# Changing a nanobody against the peptide chaperone PqqD

## The target and its site

The target is PqqD, the pyrroloquinoline quinone biosynthesis peptide chaperone, here from Pseudomonadota; the sequence may be one domain of it. PqqD binds the precursor peptide from which the cofactor PQQ is made.

Target sequence: MIDDSVPCLPRGTRLHHDRVRDTMVLLVPERALLLDETGNAILREVDGRSTVNTIAARLAERYGAPEAAVMSDVRDFLGGLVAQRLVDYR

The binder is a nanobody, a single antibody domain of 114 residues that usually meets its target through three loops, CDR1, CDR2 and CDR3.

Starting binder sequence: QVQLVESGGGLVQVGGSLRLSCVVSGSFFWMYPTGWYRQAPGKRREMVADIDPEGETNYAGSVKGRFTISRDNAKKTSYLQMNNVKPEDTGVYYCRLDSSNGYWGQGTQVTVSS

Predicted structure:
Amino acid sequence: MIDDSVPCLPRGTRLHHDRVRDTMVLLVPERALLLDETGNAILREVDGRSTVNTIAARLAERYGAPEAAVMSDVRDFLGGLVAQRLVDYR
Amino acid sequence: QVQLVESGGGLVQVGGSLRLSCVVSGSFFWMYPTGWYRQAPGKRREMVADIDPEGETNYAGSVKGRFTISRDNAKKTSYLQMNNVKPEDTGVYYCRLDSSNGYWGQGTQVTVSS
Repeated sequence: MIDDSVPCLPRGTRLHHDRVRDTMVLLVPERALLLDETGNAILREVDGRSTVNTIAARLAERYGAPEAAVMSDVRDFLGGLVAQRLVDYR
Repeated sequence: QVQLVESGGGLVQVGGSLRLSCVVSGSFFWMYPTGWYRQAPGKRREMVADIDPEGETNYAGSVKGRFTISRDNAKKTSYLQMNNVKPEDTGVYYCRLDSSNGYWGQGTQVTVSS
């Protein structure tokens, strides 16, 4: 069920490369949230059109990793962001 | 929480073989390069081998052709196959997950005896 959902960034929220810190940040109206490599990799696939299933398949192919392991990790990561209202499902 | 647990160390005779394993617990093993480092008493920790998520490897010149690093993303495990070991291979071997925070195992002792 979640696997067929389309994650998206809420209005006013976007990814930004912070050149000073050489890291990705998630910009929200009041602040910037630092992303680690995992957050960067996953959120760069969140385009408002791709399902969680599609995102996990792309990451699995890119990293040469088993799709089931990638899917489990992607679900957990996005679920945390949804709980913080930093990502929505459509 | 990320934890790395090395195993397979011990006593090995010169010219022998030993296989080290590093099991990584926690998420996202599949995203990160992993590596093996070693430290002899009184010396700096040095790189031995690393392997990226796609399987591309790098080796220290002193072990090239003798050691082989591999990984199993499904088991979240990194391996170091040590063949034709020499006395200078003696030391504590550490597994590393090469994320931005960098995680290390506790180390496993390898002792090469004549």

Residues are numbered sequentially along each chain shown, not by an antibody scheme. The target site is built mostly from helices, which carry E37, T38, A41, I42, L59, E61, R62, Y63, A69, V70, D73, V74, D76 and F77, with a loop at G64, A65 and P66. It mixes greasy and aromatic side chains with several acidic ones. Every structure and outcome below is computed by a structure prediction model, and none has been tested in the laboratory.

Each design changes the template, meaning the best design so far. A design that beats the template replaces it.

## 1. F28W + S99N

The template is the starting binder. F28 sits in CDR1 and S99 in CDR3. The model does not place this binder reliably on the target, so no contacts can be assigned to either residue. The first change swaps one aromatic side chain for a larger one; the second swaps a small polar side chain for a longer one.

Computed binding goes down, and the template stays. The new design has no reliable placement either, so contacts cannot explain the drop.

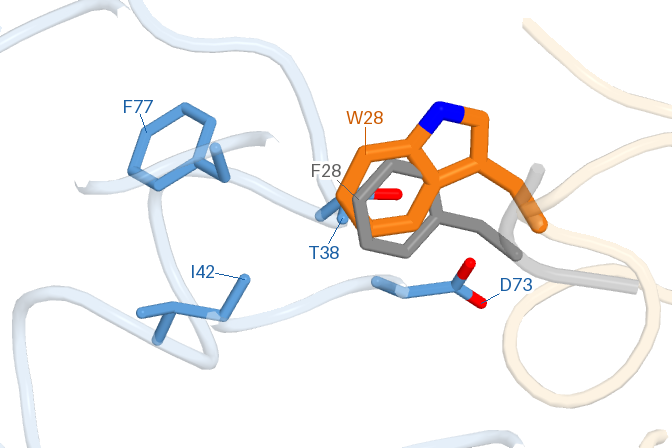
F28W on the binder, with the old side chain in gray, the new one in orange and target residues T38, I42, D73 and F77 in blue. The close-ups each come from a single predicted structure, whose polar contacts are dashed; the discussion ignores those that don't recur across predictions.

## 2. F28Y + W30F

Both changes fall in CDR1 of the same template, and both keep an aromatic ring. F28Y adds a hydroxyl group, while W30F trades a large ring system for a smaller one. The old contacts are still unknown.

The pair is predicted to impair binding, so the template is kept. Again the model settles on no dependable position, and the reason stays open.

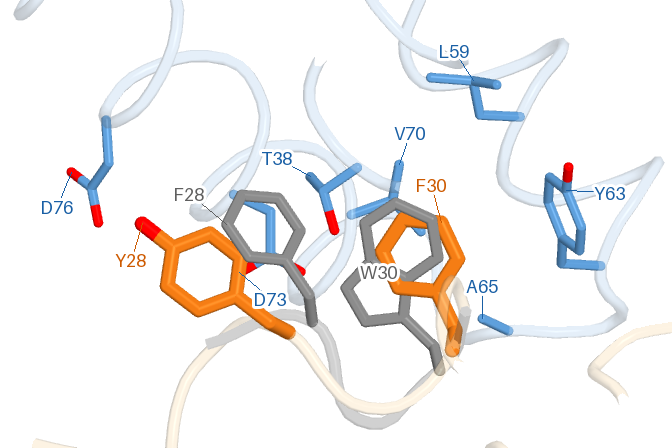
F28Y and W30F on the binder, near target residues T38, L59, Y63, A65, V70, D73 and D76.

## 3. E54R + S99T

E54 lies in CDR2, and its change reverses a charge, from negative to positive. S99T, in CDR3, adds one methyl group and keeps the hydroxyl. Neither old residue has a contact that can be trusted.

Predicted binding is far stronger, and this design becomes the template. The model now gives a usable pose, in which the R54 side chain hydrogen-bonds to the backbone of the target's R62. T99 makes no steady contact. Arginine's long, polar side chain probably suits this edge of the site, though the two changes are not separated.

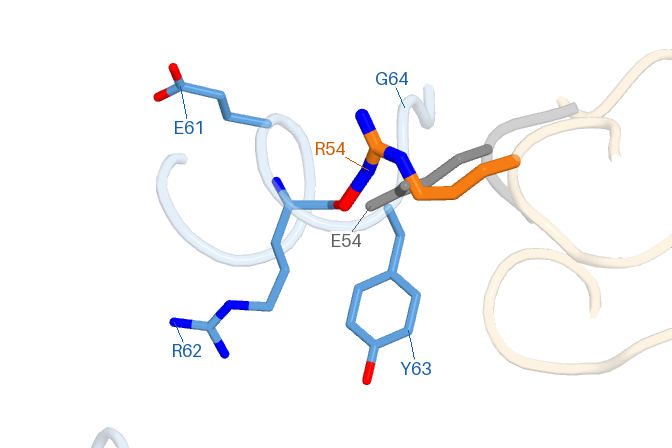
E54R on the binder, beside target residues E61, R62, Y63 and G64.

## 4. F28P + R54K

With a pose in hand, the old contacts can be read. F28 packs against the target's T38, I42, D73 and F77, and its backbone hydrogen-bonds to D73. R54 holds the backbone of R62. The changes put proline at 28 and lysine, which keeps the positive charge, at 54.

This design is predicted to bind far more weakly, and the template stands. The reliable pose is gone, so no new contacts can be read. Proline is smaller than phenylalanine and has no aromatic ring, which may leave the greasy patch poorly covered; the share due to R54K is unknown.

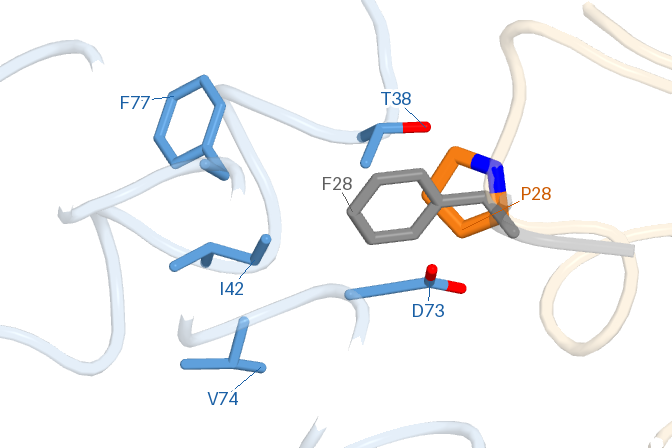
F28P on the binder, with target residues T38, I42, D73, V74 and F77.

## 5. S27W + W30A

Both residues are in CDR1. S27 only grazes the target's D73. W30 does much more: it packs against L59, Y63, A65 and V70 and hydrogen-bonds to D73. The changes place a large aromatic residue at 27 and remove one at 30.

The pair is predicted to be harmful, and the template does not change. The binder shifts on the target. W27 packs against F77, while A30 reaches only A69 and V70 and keeps a backbone hydrogen bond to D73. Binder M31 moves from T38 to L59 and V70, F29 gains a backbone hydrogen bond to D73, and Y32 loses its hydrogen bond to T38. Alanine is probably too small to fill the space tryptophan held.

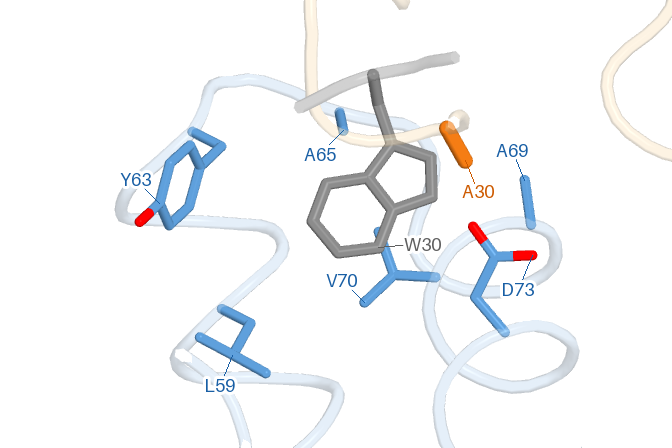
W30A on the binder, among target residues L59, Y63, A65, A69, V70 and D73.

## 6. F28H + R54Y

F28 still covers T38, I42, D73 and F77 of the target, and R54 still bonds to the backbone of R62. Histidine keeps a ring at 28, but a smaller and more polar one. Tyrosine at 54 trades charge for an aromatic ring.

Computed binding drops sharply, and the template remains. No trustworthy pose survives. A more polar ring may suit the I42 and F77 surface less well, but the loss of R54 could matter as much.

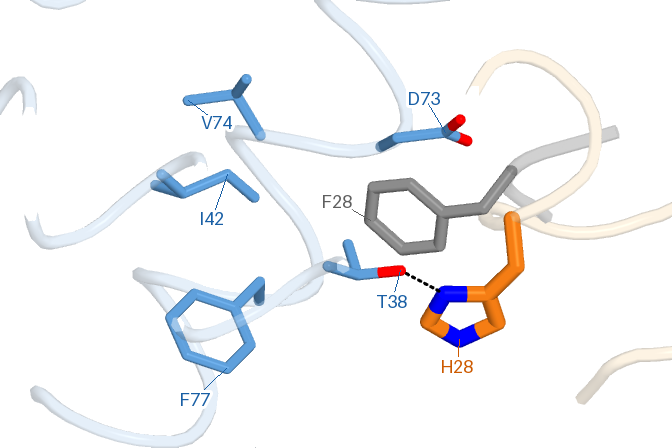
F28H on the binder, with target residues T38, I42, D73, V74 and F77.

## 7. F28N + R54I

The same two positions change again, with the same contacts at stake. Asparagine at 28 is small and polar; isoleucine at 54 is greasy and uncharged.

Predicted binding is much weaker, and the template is unchanged. The pose is lost once more. The pair appears to swap the chemistry around, putting a polar group where the target is greasy and a greasy one where a polar contact was made.

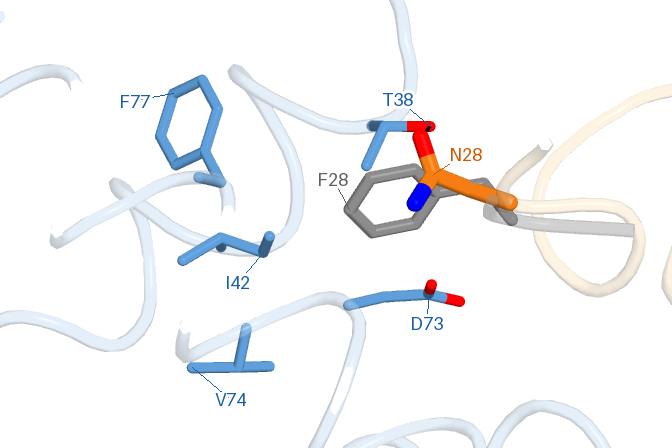
F28N on the binder, with target residues T38, I42, D73, V74 and F77.

## 8. Y32N + P53V

Y32, at the end of CDR1, packs against the target's E37 and hydrogen-bonds to T38. P53, in CDR2, lightly touches Y63. Asparagine is polar but has no ring, and valine is about as greasy as proline.

The design is predicted to impair binding severely, so the template carries on. The model no longer finds a dependable pose. The missing aromatic surface at 32 is a plausible cause, but P53V cannot be ruled out.

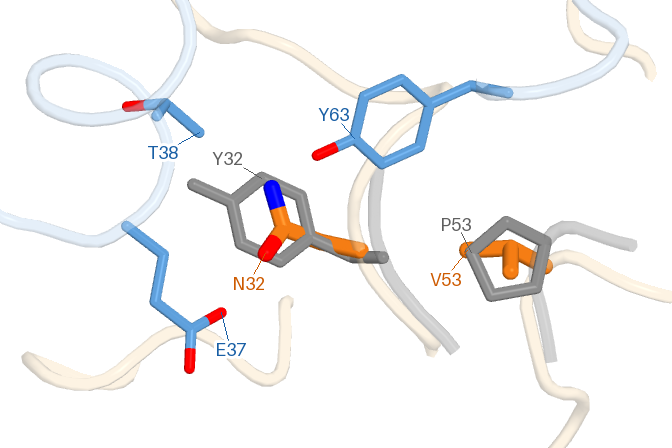
Y32N and P53V on the binder, near target residues E37, T38 and Y63.

## 9. S27N + F28H

These neighbors are both in CDR1. S27 has only its faint touch on D73, while F28 has its full set of contacts with T38, I42, D73 and F77. R54 is left alone this time.

Computed binding falls steeply, and the template holds. The pose disappears even with R54 in place. Histidine's polarity is again a likely suspect, with S27N as a possible contributor.

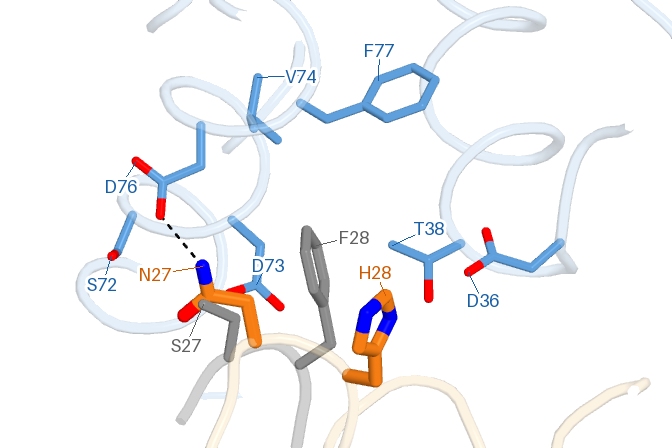
S27N and F28H on the binder, near target residues D36, T38, S72, D73, V74, D76 and F77.

## 10. S27K + N101R

S27 still barely meets D73. N101, in CDR3, has no steady contact with the target. Both changes bring in a long, positively charged side chain.

This design is predicted to improve binding, and it becomes the template. K27 packs against the target's D73 and D76 and forms a salt bridge with D76. R101 still touches nothing steadily. Opposite charges attract, so K27 offers the clearer explanation, although N101R is not tested apart from it.

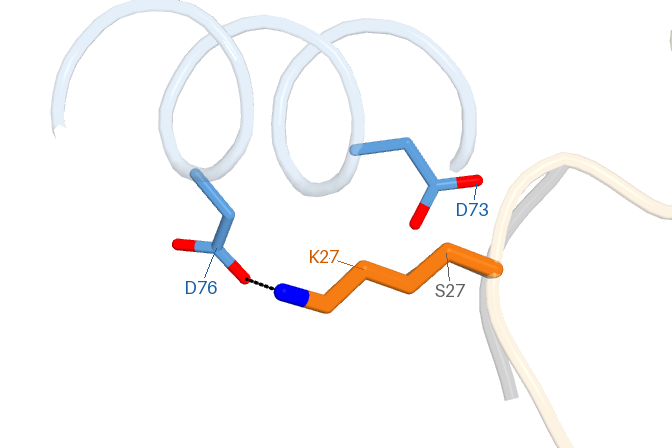
S27K on the binder, beside target residues D73 and D76.

## 11. T99A + S100R

Both positions are in CDR3. T99 only brushes the target's E37. S100 bonds to E37 twice over, through its backbone and through its side chain. Alanine removes a hydroxyl group; arginine brings length and positive charge.

Predicted binding is far weaker, and the template stays. A99 has no steady contact, and R100 merely grazes D36. Binder Y32 also loses its packing on E37 and its hydrogen bond to the backbone of T38. Arginine's charge should suit an acidic neighbor, so its bulk is the likelier problem.

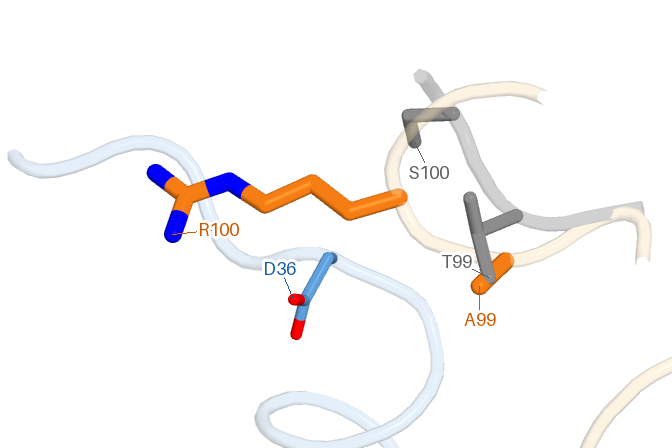
S100R and T99A near target residue D36, with the old binder laid onto the new pose.

## 12. K27S + R54E

K27 packs against D73 and D76 and pairs with D76. R54 now hydrogen-bonds to the backbone of both E61 and R62. Serine removes one positive charge, and glutamate turns the other into a negative one.

The pair is predicted to bind more weakly, and the template is kept. S27 falls back to a faint touch on D73, and E54 has no steady contact. Losing positive charge beside an acidic surface probably costs binding, but the two positions cannot be weighed separately.

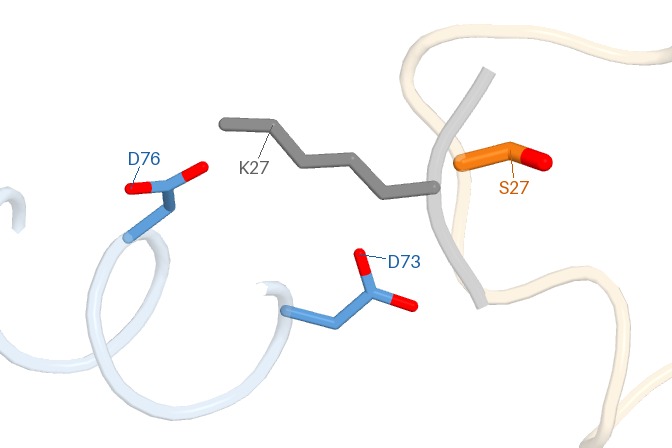
K27S on the binder, beside target residues D73 and D76.

## 13. P53N + S100I

P53 packs against the target's Y63, and S100 holds E37 through backbone and side chain. Asparagine is more polar than proline; isoleucine is larger than serine and cannot hydrogen-bond through its side chain.

Computed binding goes down, and the template remains. N53 still packs against Y63, but I100 has no steady contact, and Y32 loses its hydrogen bond to the backbone of T38. The visible losses lie around position 100, where a bulky, greasy side chain is a poor match for E37.

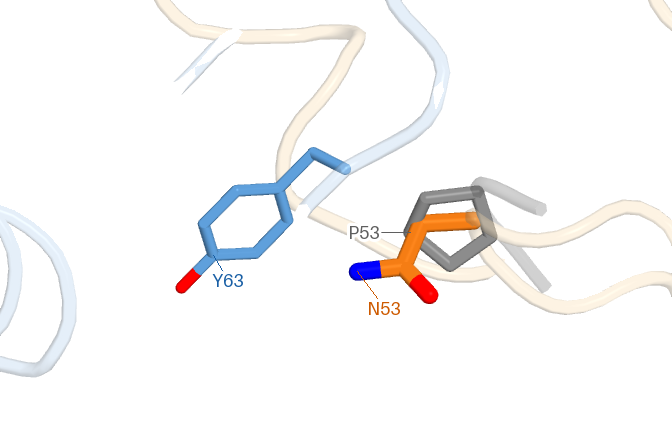
P53N on the binder, beside target residue Y63.

## 14. F28Q + T99V

F28 keeps its packing on T38, I42, D73 and F77 and its backbone bond to D73, while T99 only brushes E37. Glutamine is polar and flexible. Valine is close to threonine in size but lacks the hydroxyl.

The design is predicted to be very harmful, and the template is unchanged. No reliable pose remains. Since T99 had little contact to lose, the missing aromatic ring at 28 is the likelier cause, though this is not proven.

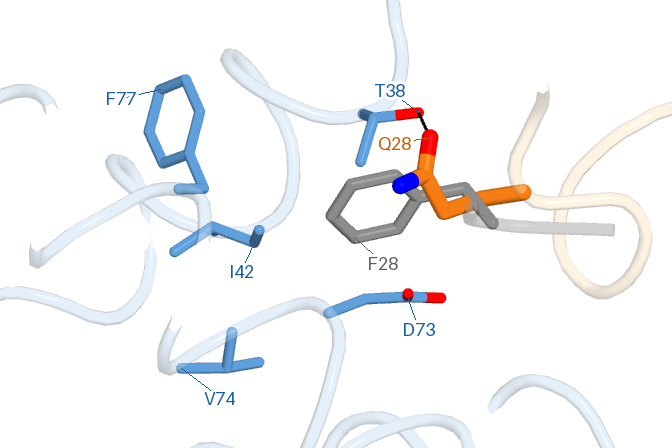
F28Q on the binder, with target residues T38, I42, D73, V74 and F77.

## 15. F28Y + P53G

Tyrosine is the closest relative of phenylalanine, so the F28 contacts have a good chance of being kept. At 53, glycine removes the side chain that packs against Y63.

Predicted binding is weaker, and the template stands. The pose holds. Y28 still packs against T38, D73 and F77, keeps the backbone bond to D73 and adds a side-chain bond to the backbone of F77, but it loses I42. G53 barely reaches Y63. Elsewhere, R54 packs against R62 and Y63, and binder N73 against A65. With gains and losses so mixed, the contacts do not explain the result.

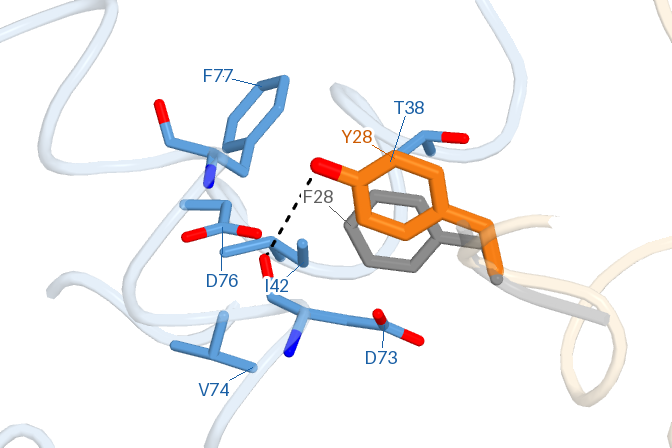
F28Y on the binder, with target residues T38, I42, D73, V74, D76 and F77.

## 16. F28Y + S100P

The same tyrosine returns at 28, now with proline at 100, where serine holds E37 through both backbone and side chain.

Computed binding falls by a large margin, and the template carries on. This time the pose is lost. Proline has no side-chain group to hydrogen-bond with E37, which may be the larger fault, since Y28 kept its place in the previous design.

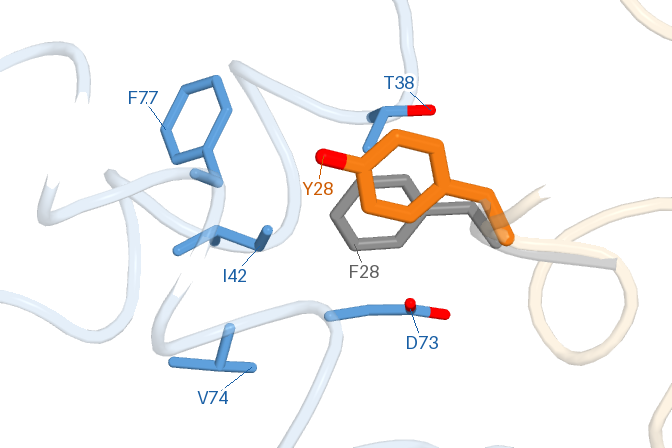
F28Y on the binder, with target residues T38, I42, D73, V74 and F77.

## 17. F28R + M31Q

Both changes are in CDR1. F28 has its usual contacts, and M31 packs against the target's T38, A41 and Y63. Arginine could in principle meet D73, and glutamine is similar in length to methionine but polar.

This design is predicted to bind much more weakly, so the template stays. The pose does not survive. Two greasy side chains give way to polar ones, which probably strips the loop of its grip.

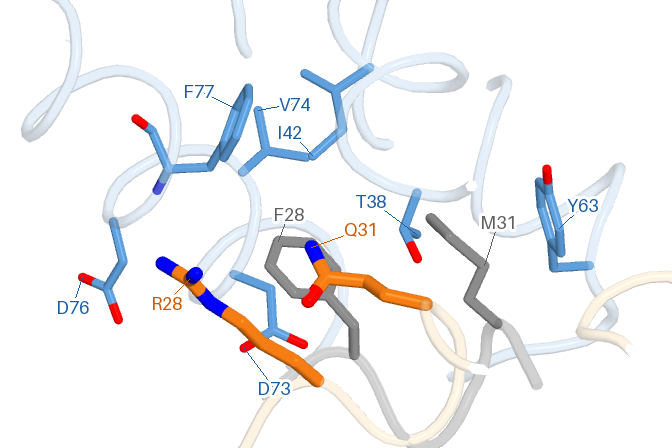
F28R and M31Q on the binder, near target residues T38, I42, Y63, D73, V74, D76 and F77.

## 18. F28M + S100E

Methionine is greasy like phenylalanine but has no ring. Glutamate at 100 is larger than serine and brings a negative charge to the place where S100 bonds to E37.

The pair is predicted to impair binding badly, and the template is kept. M28 packs against the same four target residues but lacks the backbone bond to D73. E100 sits close to E37, and K27 loses all its contacts with D73 and D76, while binder K76 gains a salt bridge with D73. Repulsion between E100 and E37 is the simplest likely reason.

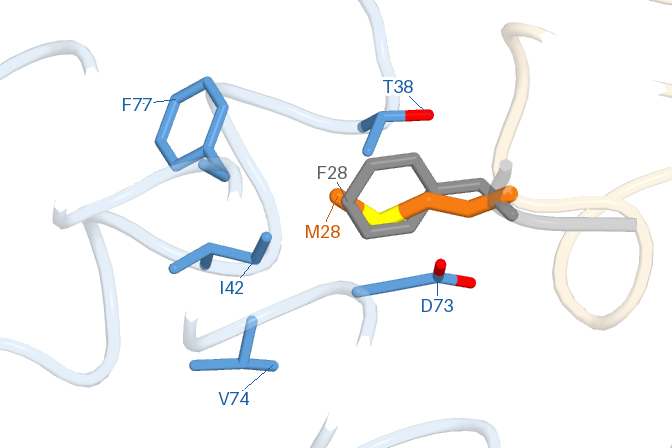
F28M on the binder, with target residues T38, I42, D73, V74 and F77.

## 19. Y32F + D52T

Y32 packs against E37 and hydrogen-bonds to T38, to both its backbone and its side chain. D52, in CDR2, has no steady contact. Phenylalanine keeps the ring but drops the hydroxyl, and threonine removes a negative charge.

Predicted binding is stronger, and this design becomes the template. F32 still packs against E37 but gives up the bonds to T38. T52 touches nothing steadily, and R54 now also packs against Y63. The contacts do not fully account for the gain; less negative charge facing an acidic target may help.

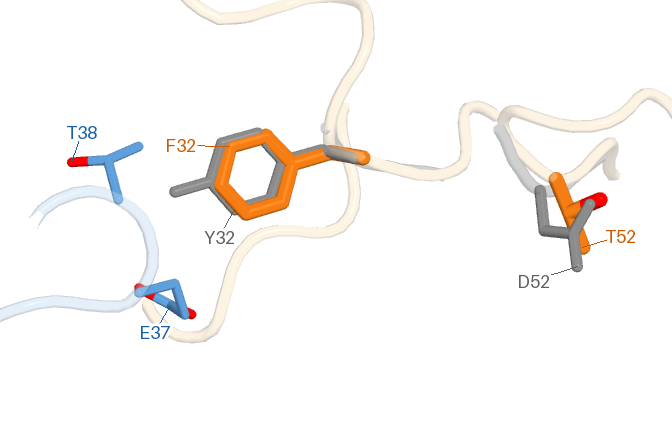
Y32F and D52T on the binder, near target residues E37 and T38.

## The best design

The last template is the best design overall. It carries S27K, Y32F, D52T, E54R, S99T and N101R, and its computed binding is far stronger than that of the starting binder. The model is moderately confident in its interface.

Final binder sequence: QVQLVESGGGLVQVGGSLRLSCVVSGKFFWMFPTGWYRQAPGKRREMVADITPRGETNYAGSVKGRFTISRDNAKKTSYLQMNNVKPEDTGVYYCRLDTSRGYWGQGTQVTVSS

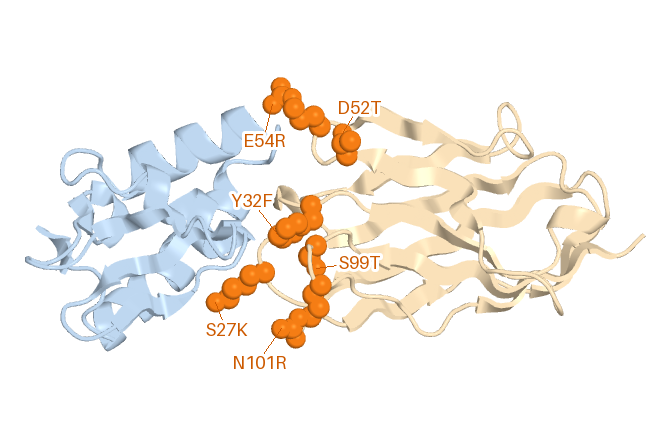
The whole final complex, with the target in pale blue, the binder in pale orange and the side chains that differ from the start as orange spheres.

## What this target wants from a binder

The predictions favor a binder that leads with CDR1. Position 28 wants phenylalanine, packed against T38, I42, D73 and F77. Proline, histidine, asparagine, glutamine and arginine all lose the pose, though always alongside a second change. Tyrosine and methionine can keep much of the packing, yet no design carrying them beats its template.

Position 30 favors tryptophan, which fills the space around L59, Y63, A65 and V70 and also bonds to D73; alanine leaves much of that uncovered. Position 31 seems to want a greasy side chain such as methionine, on the evidence of one paired change. Position 32 favors an aromatic ring against E37, and the hydroxyl of tyrosine appears dispensable.

Charge matters at the edges. Lysine at 27 suits D73 and D76, and arginine at 54 suits the backbone of E61 and R62. Both rest on paired changes, but the designs that add them gain, and the one that removes both loses. At 53, proline packs against Y63; asparagine does too, so the case for proline is weak.

In CDR3, serine at 100 is small and bonds to E37. Arginine, isoleucine, proline and glutamate all accompany weaker predicted binding there. Positions 52, 99 and 101 make little or no steady contact, so their own effects remain unclear.

What to avoid, then, is polar replacement of the greasy CDR1 residues, bulk at position 100, and negative charge facing this acidic surface.